A minibinder against a Bradyrhizobium tetratricopeptide repeat protein

The binder covers a largely helical surface of a tetratricopeptide repeat protein from Bradyrhizobium, where nonpolar side chains lie among charged and polar ones. In the 64-residue starting design, the first helix rests on this surface, and the loop preceding it extends toward a neighbouring target loop. The structures and binding effects described here, however plausible, are only predictions.

Target sequence: MSGGDMRSLLFLTVVLVIHASPARSEESEAERLVHREGRALFDEGHDAYKAGDYKAALRKFQQSRIRYASLRLPDDIEKCDRAIRAAACMDRIDEKNLNQLKELIGEQTDKPPRSNDPYVGACLPFPDLSKRVKANIAVLEGQR

Starting binder: DDDDEFFSEEEMEGLIVKYQLLIAVKQYIEGSNKEKAKKYIEEIAEYLEKNHPKYLEKVKKELA

Backbone model:
Amino acid sequence: MSGGDMRSLLFLTVVLVIHASPARSEESEAERLVHREGRALFDEGHDAYKAGDYKAALRKFQQSRIRYASLRLPDDIEKCDRAIRAAACMDRIDEKNLNQLKELIGEQTDKPPRSNDPYVGACLPFPDLSKRVKANIAVLEGQR
Amino acid sequence: DDDDEFFSEEEMEGLIVKYQLLIAVKQYIEGSNKEKAKKYIEEIAEYLEKNHPKYLEKVKKELA
Repeated sequence: MSGGDMRSLLFLTVVLVIHASPARSEESEAERLVHREGRALFDEGHDAYKAGDYKAALRKFQQSRIRYASLRLPDDIEKCDRAIRAAACMDRIDEKNLNQLKELIGEQTDKPPRSNDPYVGACLPFPDLSKRVKANIAVLEGQR
Repeated sequence: DDDDEFFSEEEMEGLIVKYQLLIAVKQYIEGSNKEKAKKYIEEIAEYLEKNHPKYLEKVKKELA
């Protein structure tokens, strides 16, 4: 099962490499338009994040990632992935739900995670946020 | 349970490949290398048919 997901990703990567052959040094007009859309979506996600609307931020960052991935821009994809994790972490970091908090730091819960769930382990790349999640878990568990 | 908070893996892959196909078609239309672009379009369409058939139907509708 997990091998199937990696093989689909590898096949898509091969298709991307063929299209991005070394002979290409500049973007076409079509590529420029999609690239600009990706940047605008990222900026919208960032604005939503600053406003505290983390669900909107999460969706906008994913929409941005779709554009950057279609253009095979690995640095921009990585930037989106980090932003997705930050938005997902912040969206639930103060929840009063033990299972949701444990999910944010990658602990097993009673409910199996959905495929491509951005909340699973979302706080792990951010040590200060992980510490805050663990403190929130400790408070909830400390209730008799 | 689908809270509509995020795109599934299938949705992400399908949308990425959809954009790749739309870009390739526009490059064909703009086109200085129509034979390469046509071959690439055919390869992407074959991939979509095998792996994301519902997104291929959406792309066919958008391109008609």

All substitutions are in the binder. Each variant is built on and compared with the baseline, the best design up to that point.

1. With E5M and M12Y, the binder is predicted to bind more loosely. Loop residue E5 forms a salt bridge with target K55, while M12, in the first helix, lies against target R65 and I66. Methionine cannot keep the charge pair, and tyrosine may be too bulky, but no reliable pose emerges to distinguish these explanations.

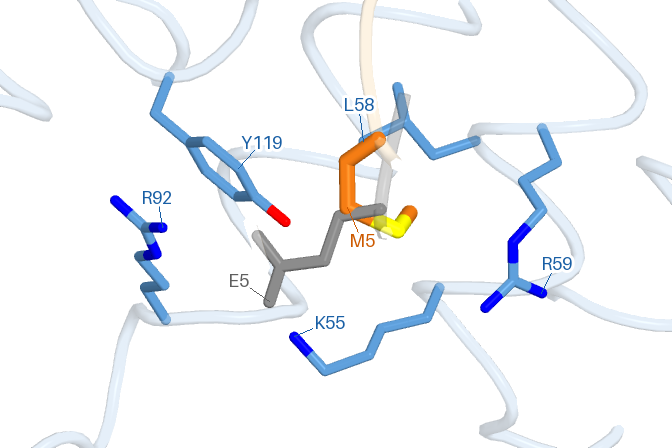
E5M near target K55, L58 and R59, with the old side chain gray, the new one orange and target residues blue. Only one of the repeated predictions is pictured each time, with dashes for its possible hydrogen bonds; only those that persist from model to model count as bonds in the text.

2. E9H and I16Y may render the binder far less potent. In the baseline's first helix, E9 hydrogen-bonds to target S115 and I16 touches target I66, A69 and S70. The variant cannot be placed with confidence, although a large ring at position 16 could plausibly crowd the target helix.

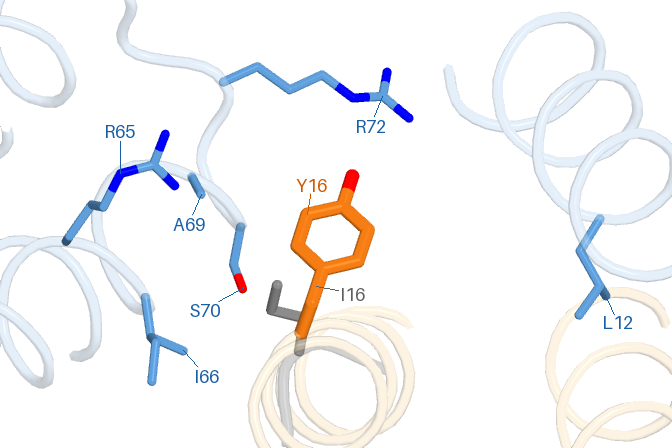
I16Y beside target I66, A69 and S70.

3. In the model, F7L, Q27N and K58E appear to boost binding, and they become part of the baseline. L7 keeps a backbone hydrogen bond and packing with target Q62, but gives up the phenylalanine's contacts with target R59, Q63, I66 and N116. N27 retains the hydrogen bond to target S28 but loses that to target E31; position 58 remains outside the interface. The shorter side chains may let the first helix settle, since M12 now reaches target Q62 and I23 target E31.

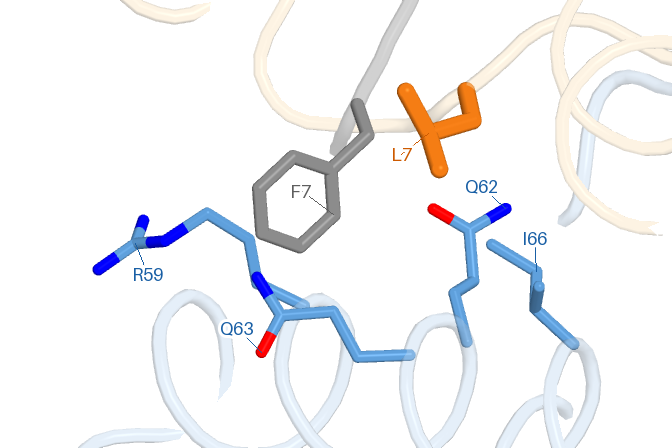
F7L among target R59, Q62, Q63 and I66.

4. Carrying N27W and I29Y, the binder is expected to bind more loosely. Tryptophan forfeits the hydrogen bond to target S28, and neither new ring finds a steady partner. The pose moves, separating Y19 from target V34, and L7 and M12 from target Q62. A small polar residue seems better suited to position 27.

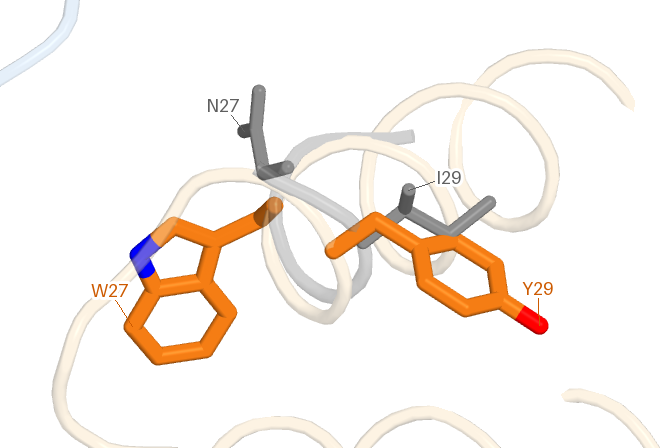
N27W and I29Y, with the old binder laid onto the new pose and no target residue near enough to draw.

5. I16A and K50E may make the binder more potent, and both are retained. Alanine touches only target A69, whereas isoleucine also reaches I66 and S70; position 50 makes no steady contact. As the binder shifts, F6 leaves target R114 and D117 for K55, L58 and R59. Less bulk at position 16 may permit this better seating.

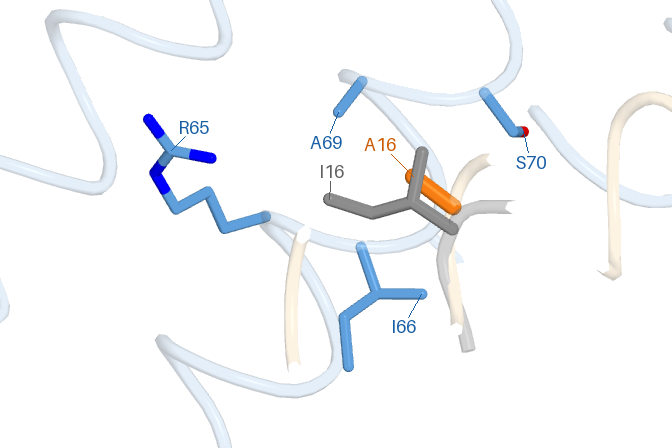
I16A facing target I66, A69 and S70.

6. By prediction, M12V and K54E compromise binding. Valine keeps contact with target Q62 and I66 but falls short of R65, and F6 slips away from target K55, R59 and Y119. With position 54 outside the interface, the loss of methionine's flexible reach is the likelier cause.

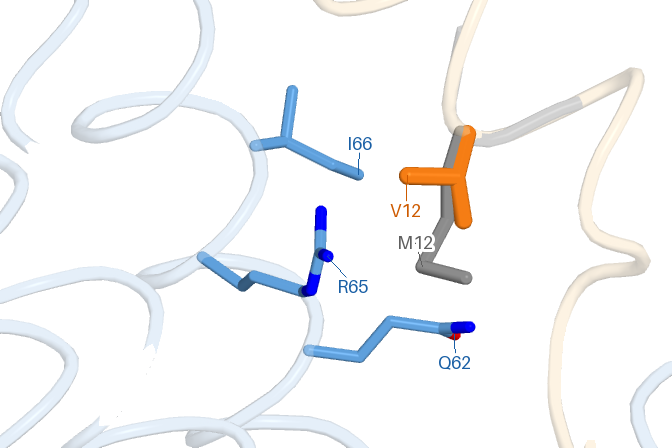
M12V against target Q62, R65 and I66.

7. With E10S and A16I, the binder is modelled as binding more loosely. Position 10 has no steady partner before or after. Isoleucine regains target I66 and S70, but F6 retreats from target K55, L58 and R59 toward R114 and D117. This reversal of variant 5 suggests that extra contact at position 16 costs a better fit elsewhere.

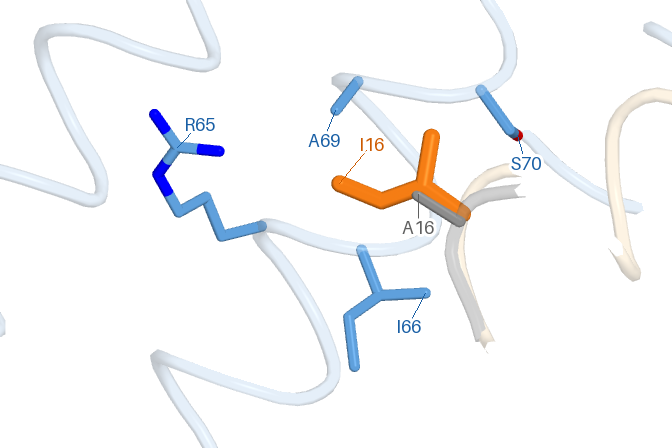
A16I beside target I66, A69 and S70.

8. K38P and A45V may leave the binder about equally potent, and the baseline stands. Both lie in the second helix, without steady target contact before or after. Proline often disturbs helices, yet here it seems tolerated despite a shift in pose.

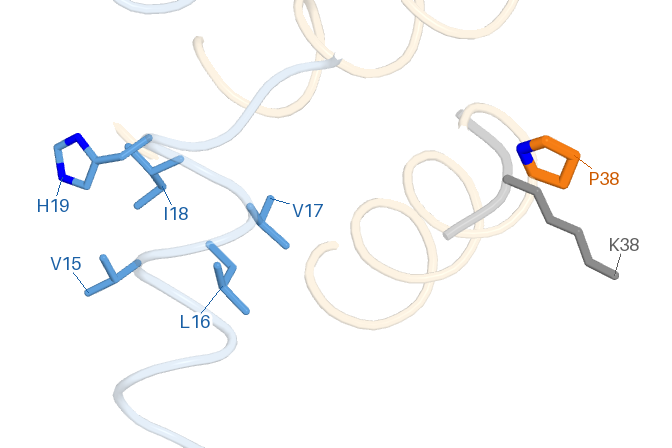
K38P near the target stretch from V15 to H19.

9. In the calculation, Q20L and L56A appear to weaken binding. Q20 rests against target S70, which leucine only grazes; a polar amide may be the better neighbour for that hydroxyl. L56 has no steady target contact, but shortening it could loosen the binder's own fold.

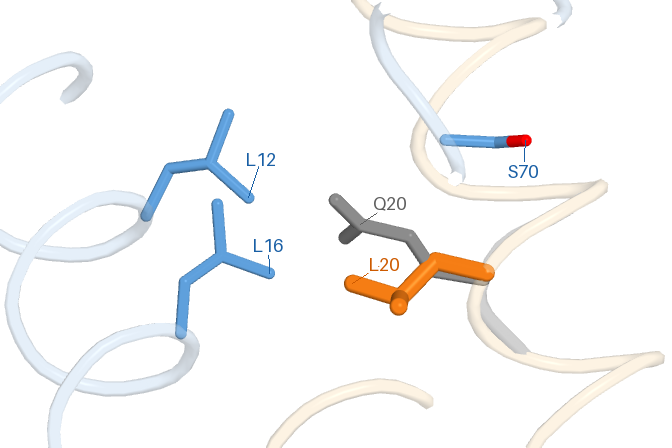
Q20L near target L12, L16 and S70.

10. With I23R and E35K, the binder is predicted to bind far more loosely. Arginine reaches target A30 and the backbone of S70, but abandons isoleucine's nonpolar contact with target V34. Further along the helix, K26 loses target A30 and N27 its hydrogen bond to target S28. Since position 35 has no steady partner, the long, charged arginine probably unseats this end.

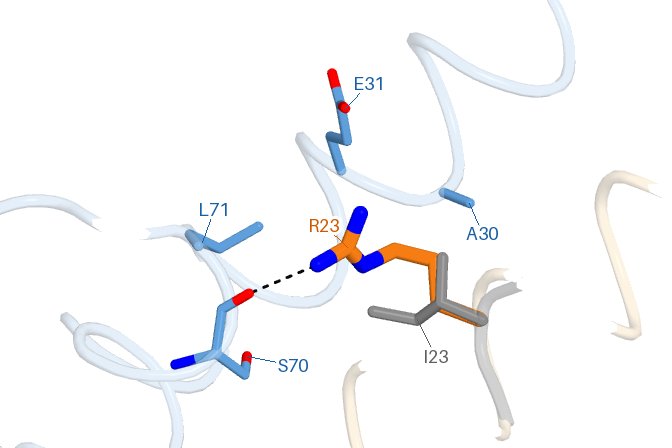
I23R among target A30, E31, S70 and L71.

11. I29K and G31E may render the binder far more potent, and they enter the baseline. K29, like the isoleucine, makes no steady contact, but binder E31, in the loop after the first helix, forms a salt bridge with target R24 where glycine offered no side chain. In the shifted pose, Y40 of the second helix meets target S21 and P22 and hydrogen-bonds to R72. The charge pair plausibly secures this added patch.

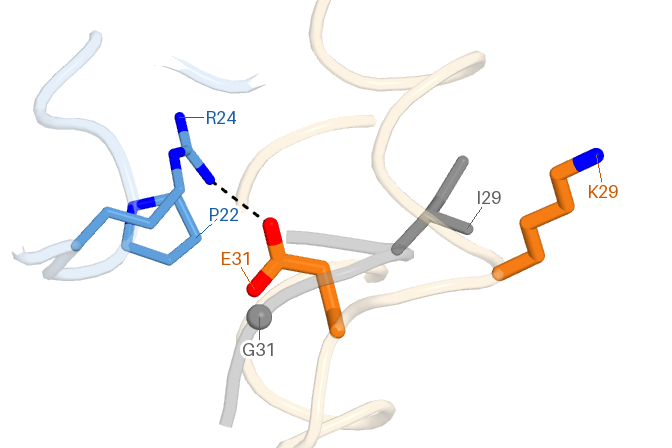
G31E and I29K near target P22 and R24.

12. In the model, D4N and Y47F appear neutral and are not kept. N4 brushes target R114, where aspartate had no steady partner, and the ring at position 47 moves from target H19 to the nonpolar F11 and V15. The tyrosine hydroxyl thus seems dispensable.

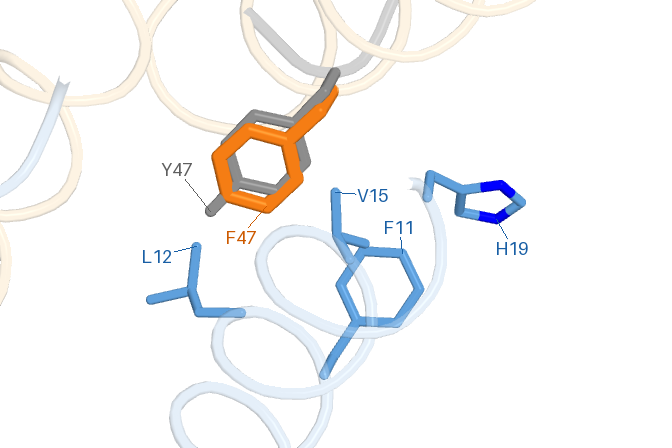
Y47F near target F11, V15 and H19.

13. Bearing N27H and E31N, the binder is expected to bind far more loosely. Histidine touches target S28 without the former hydrogen bond, and neutral N31 loses the salt bridge to target R24. Y40 also parts from target A20, P22 and R72. This supports a link between the charge pair and the Y40 patch, though N27H may share responsibility.

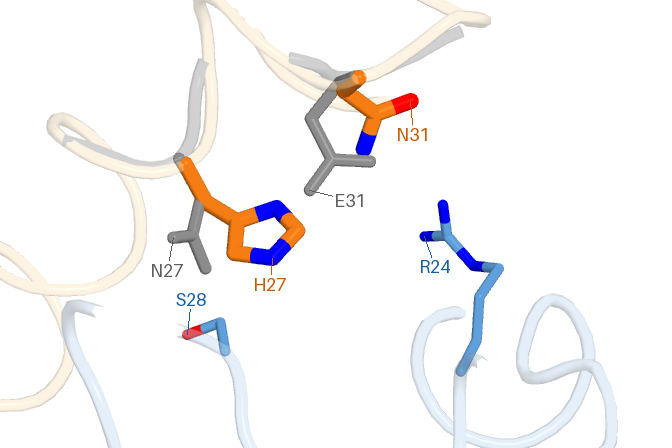
N27H and E31N with target R24 and S28.

14. D3W, L7F and Y40Q may make the binder less potent. W3 gains target R114, D117 and Y119, and F7 adds packing against target Q62 and I66. Q40, however, only skims target S21, losing tyrosine's contacts with A20 and P22 and its hydrogen bond to R72. Gains in the opening loop apparently fail to offset this.

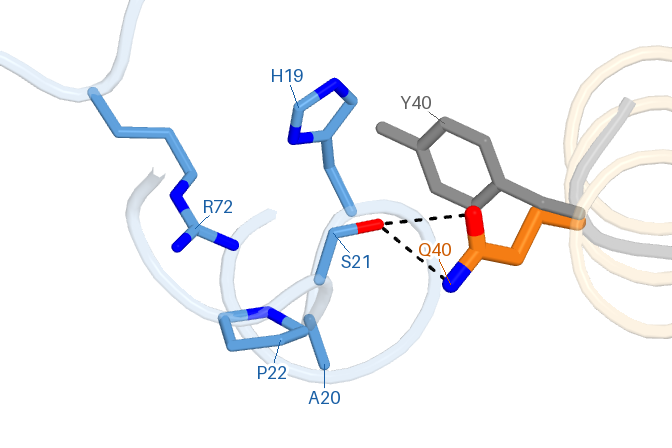
Y40Q beside target A20, S21, P22 and R72.

15. By prediction, D3Q, L15V and Y40W compromise binding. Q3 makes only glancing contact with target R92 and R114, and V15 keeps leucine's partner, target I66. W40 lies against target I18 and S21 but loses A20, P22 and the R72 hydrogen bond, suggesting that an aromatic ring alone cannot replace tyrosine.

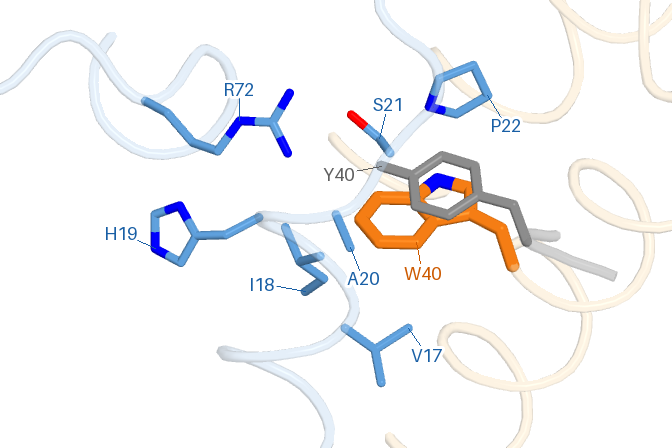
Y40W among target I18, S21, P22 and R72.

16. With M12G and Q20Y, the binder is modelled as binding far more loosely. Glycine removes the side chain spanning target Q62, R65 and I66 and tends to destabilize helices, while tyrosine adds bulk where glutamine meets target S70. Without a dependable pose, either explanation remains conjecture.

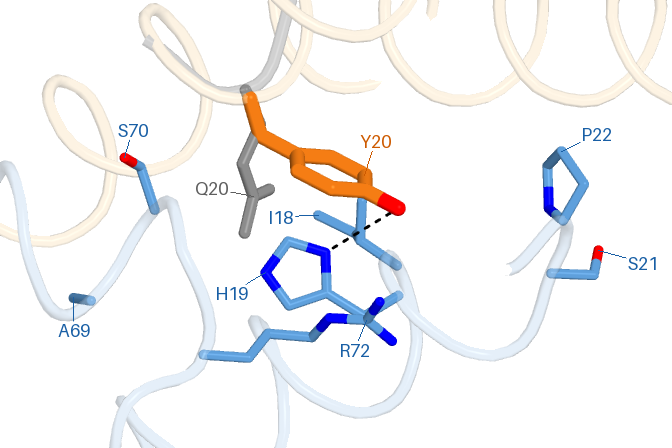
Q20Y near target A69, S70 and R72.

17. S8L, Y40N and Y47R may leave the binder less potent. L8 trades target S115 for R114 and D117 while keeping N116, and F6 loses target K55 and R59. N40 retains none of tyrosine's contacts, and R47 leaves target H19 to sit near target R72, where like charges probably repel. Any of the three could contribute.

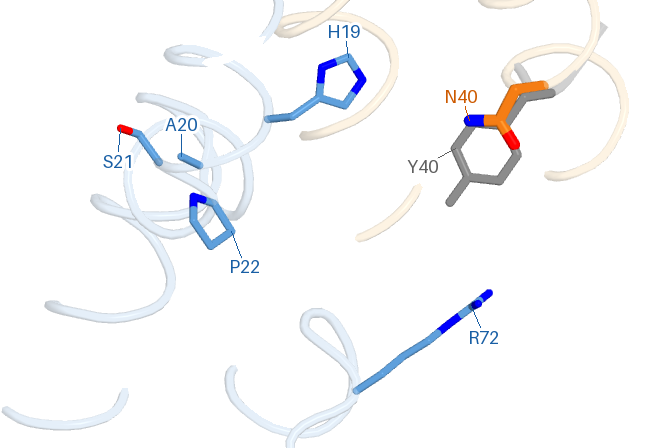
Y40N near target A20, S21, P22 and R72.

The best design overall is variant 11, which carries F7L, I16A, Q27N, I29K, G31E, K50E and K58E. Its interface is modelled with confidence, and it is predicted to bind far better than the starting design.

Final binder: DDDDEFLSEEEMEGLAVKYQLLIAVKNYKEESNKEKAKKYIEEIAEYLEENHPKYLEEVKKELA

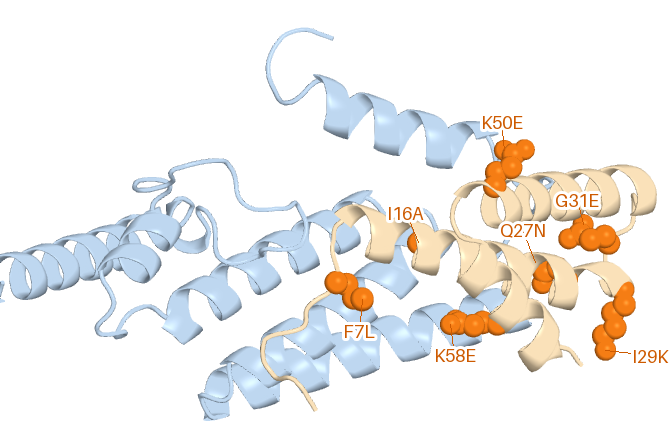
The final complex, with the target pale blue, the binder pale orange and side chains that differ from the start as orange spheres.

The predictions favor a binder whose first helix fits closely along the target: flexible M12 across target Q62, R65 and I66, small A16 against target A69 and S70, polar Q20 beside target S70, and nonpolar I23 on target V34. Two aromatic residues that were never substituted add broad contact, F6 against target K55, L58, R59, P118 and Y119, and Y19 against target V34, I66 and R67. L7 supplies a backbone hydrogen bond to target Q62.

At the other end, the models prefer a small hydrogen-bonding residue at position 27 for target S28, an acidic residue at 31 for target R24, and tyrosine at 40, with a ring to rest on target A20 to P22 and a hydroxyl suited to R72. Position 47 appears to accept either tyrosine or phenylalanine. The predictions argue against bulk at 16 or 27, shortening or enlarging M12, replacing Q20 or Y40, and arginine at 23 or 47. Because substitutions were always made together, each preference is an inference.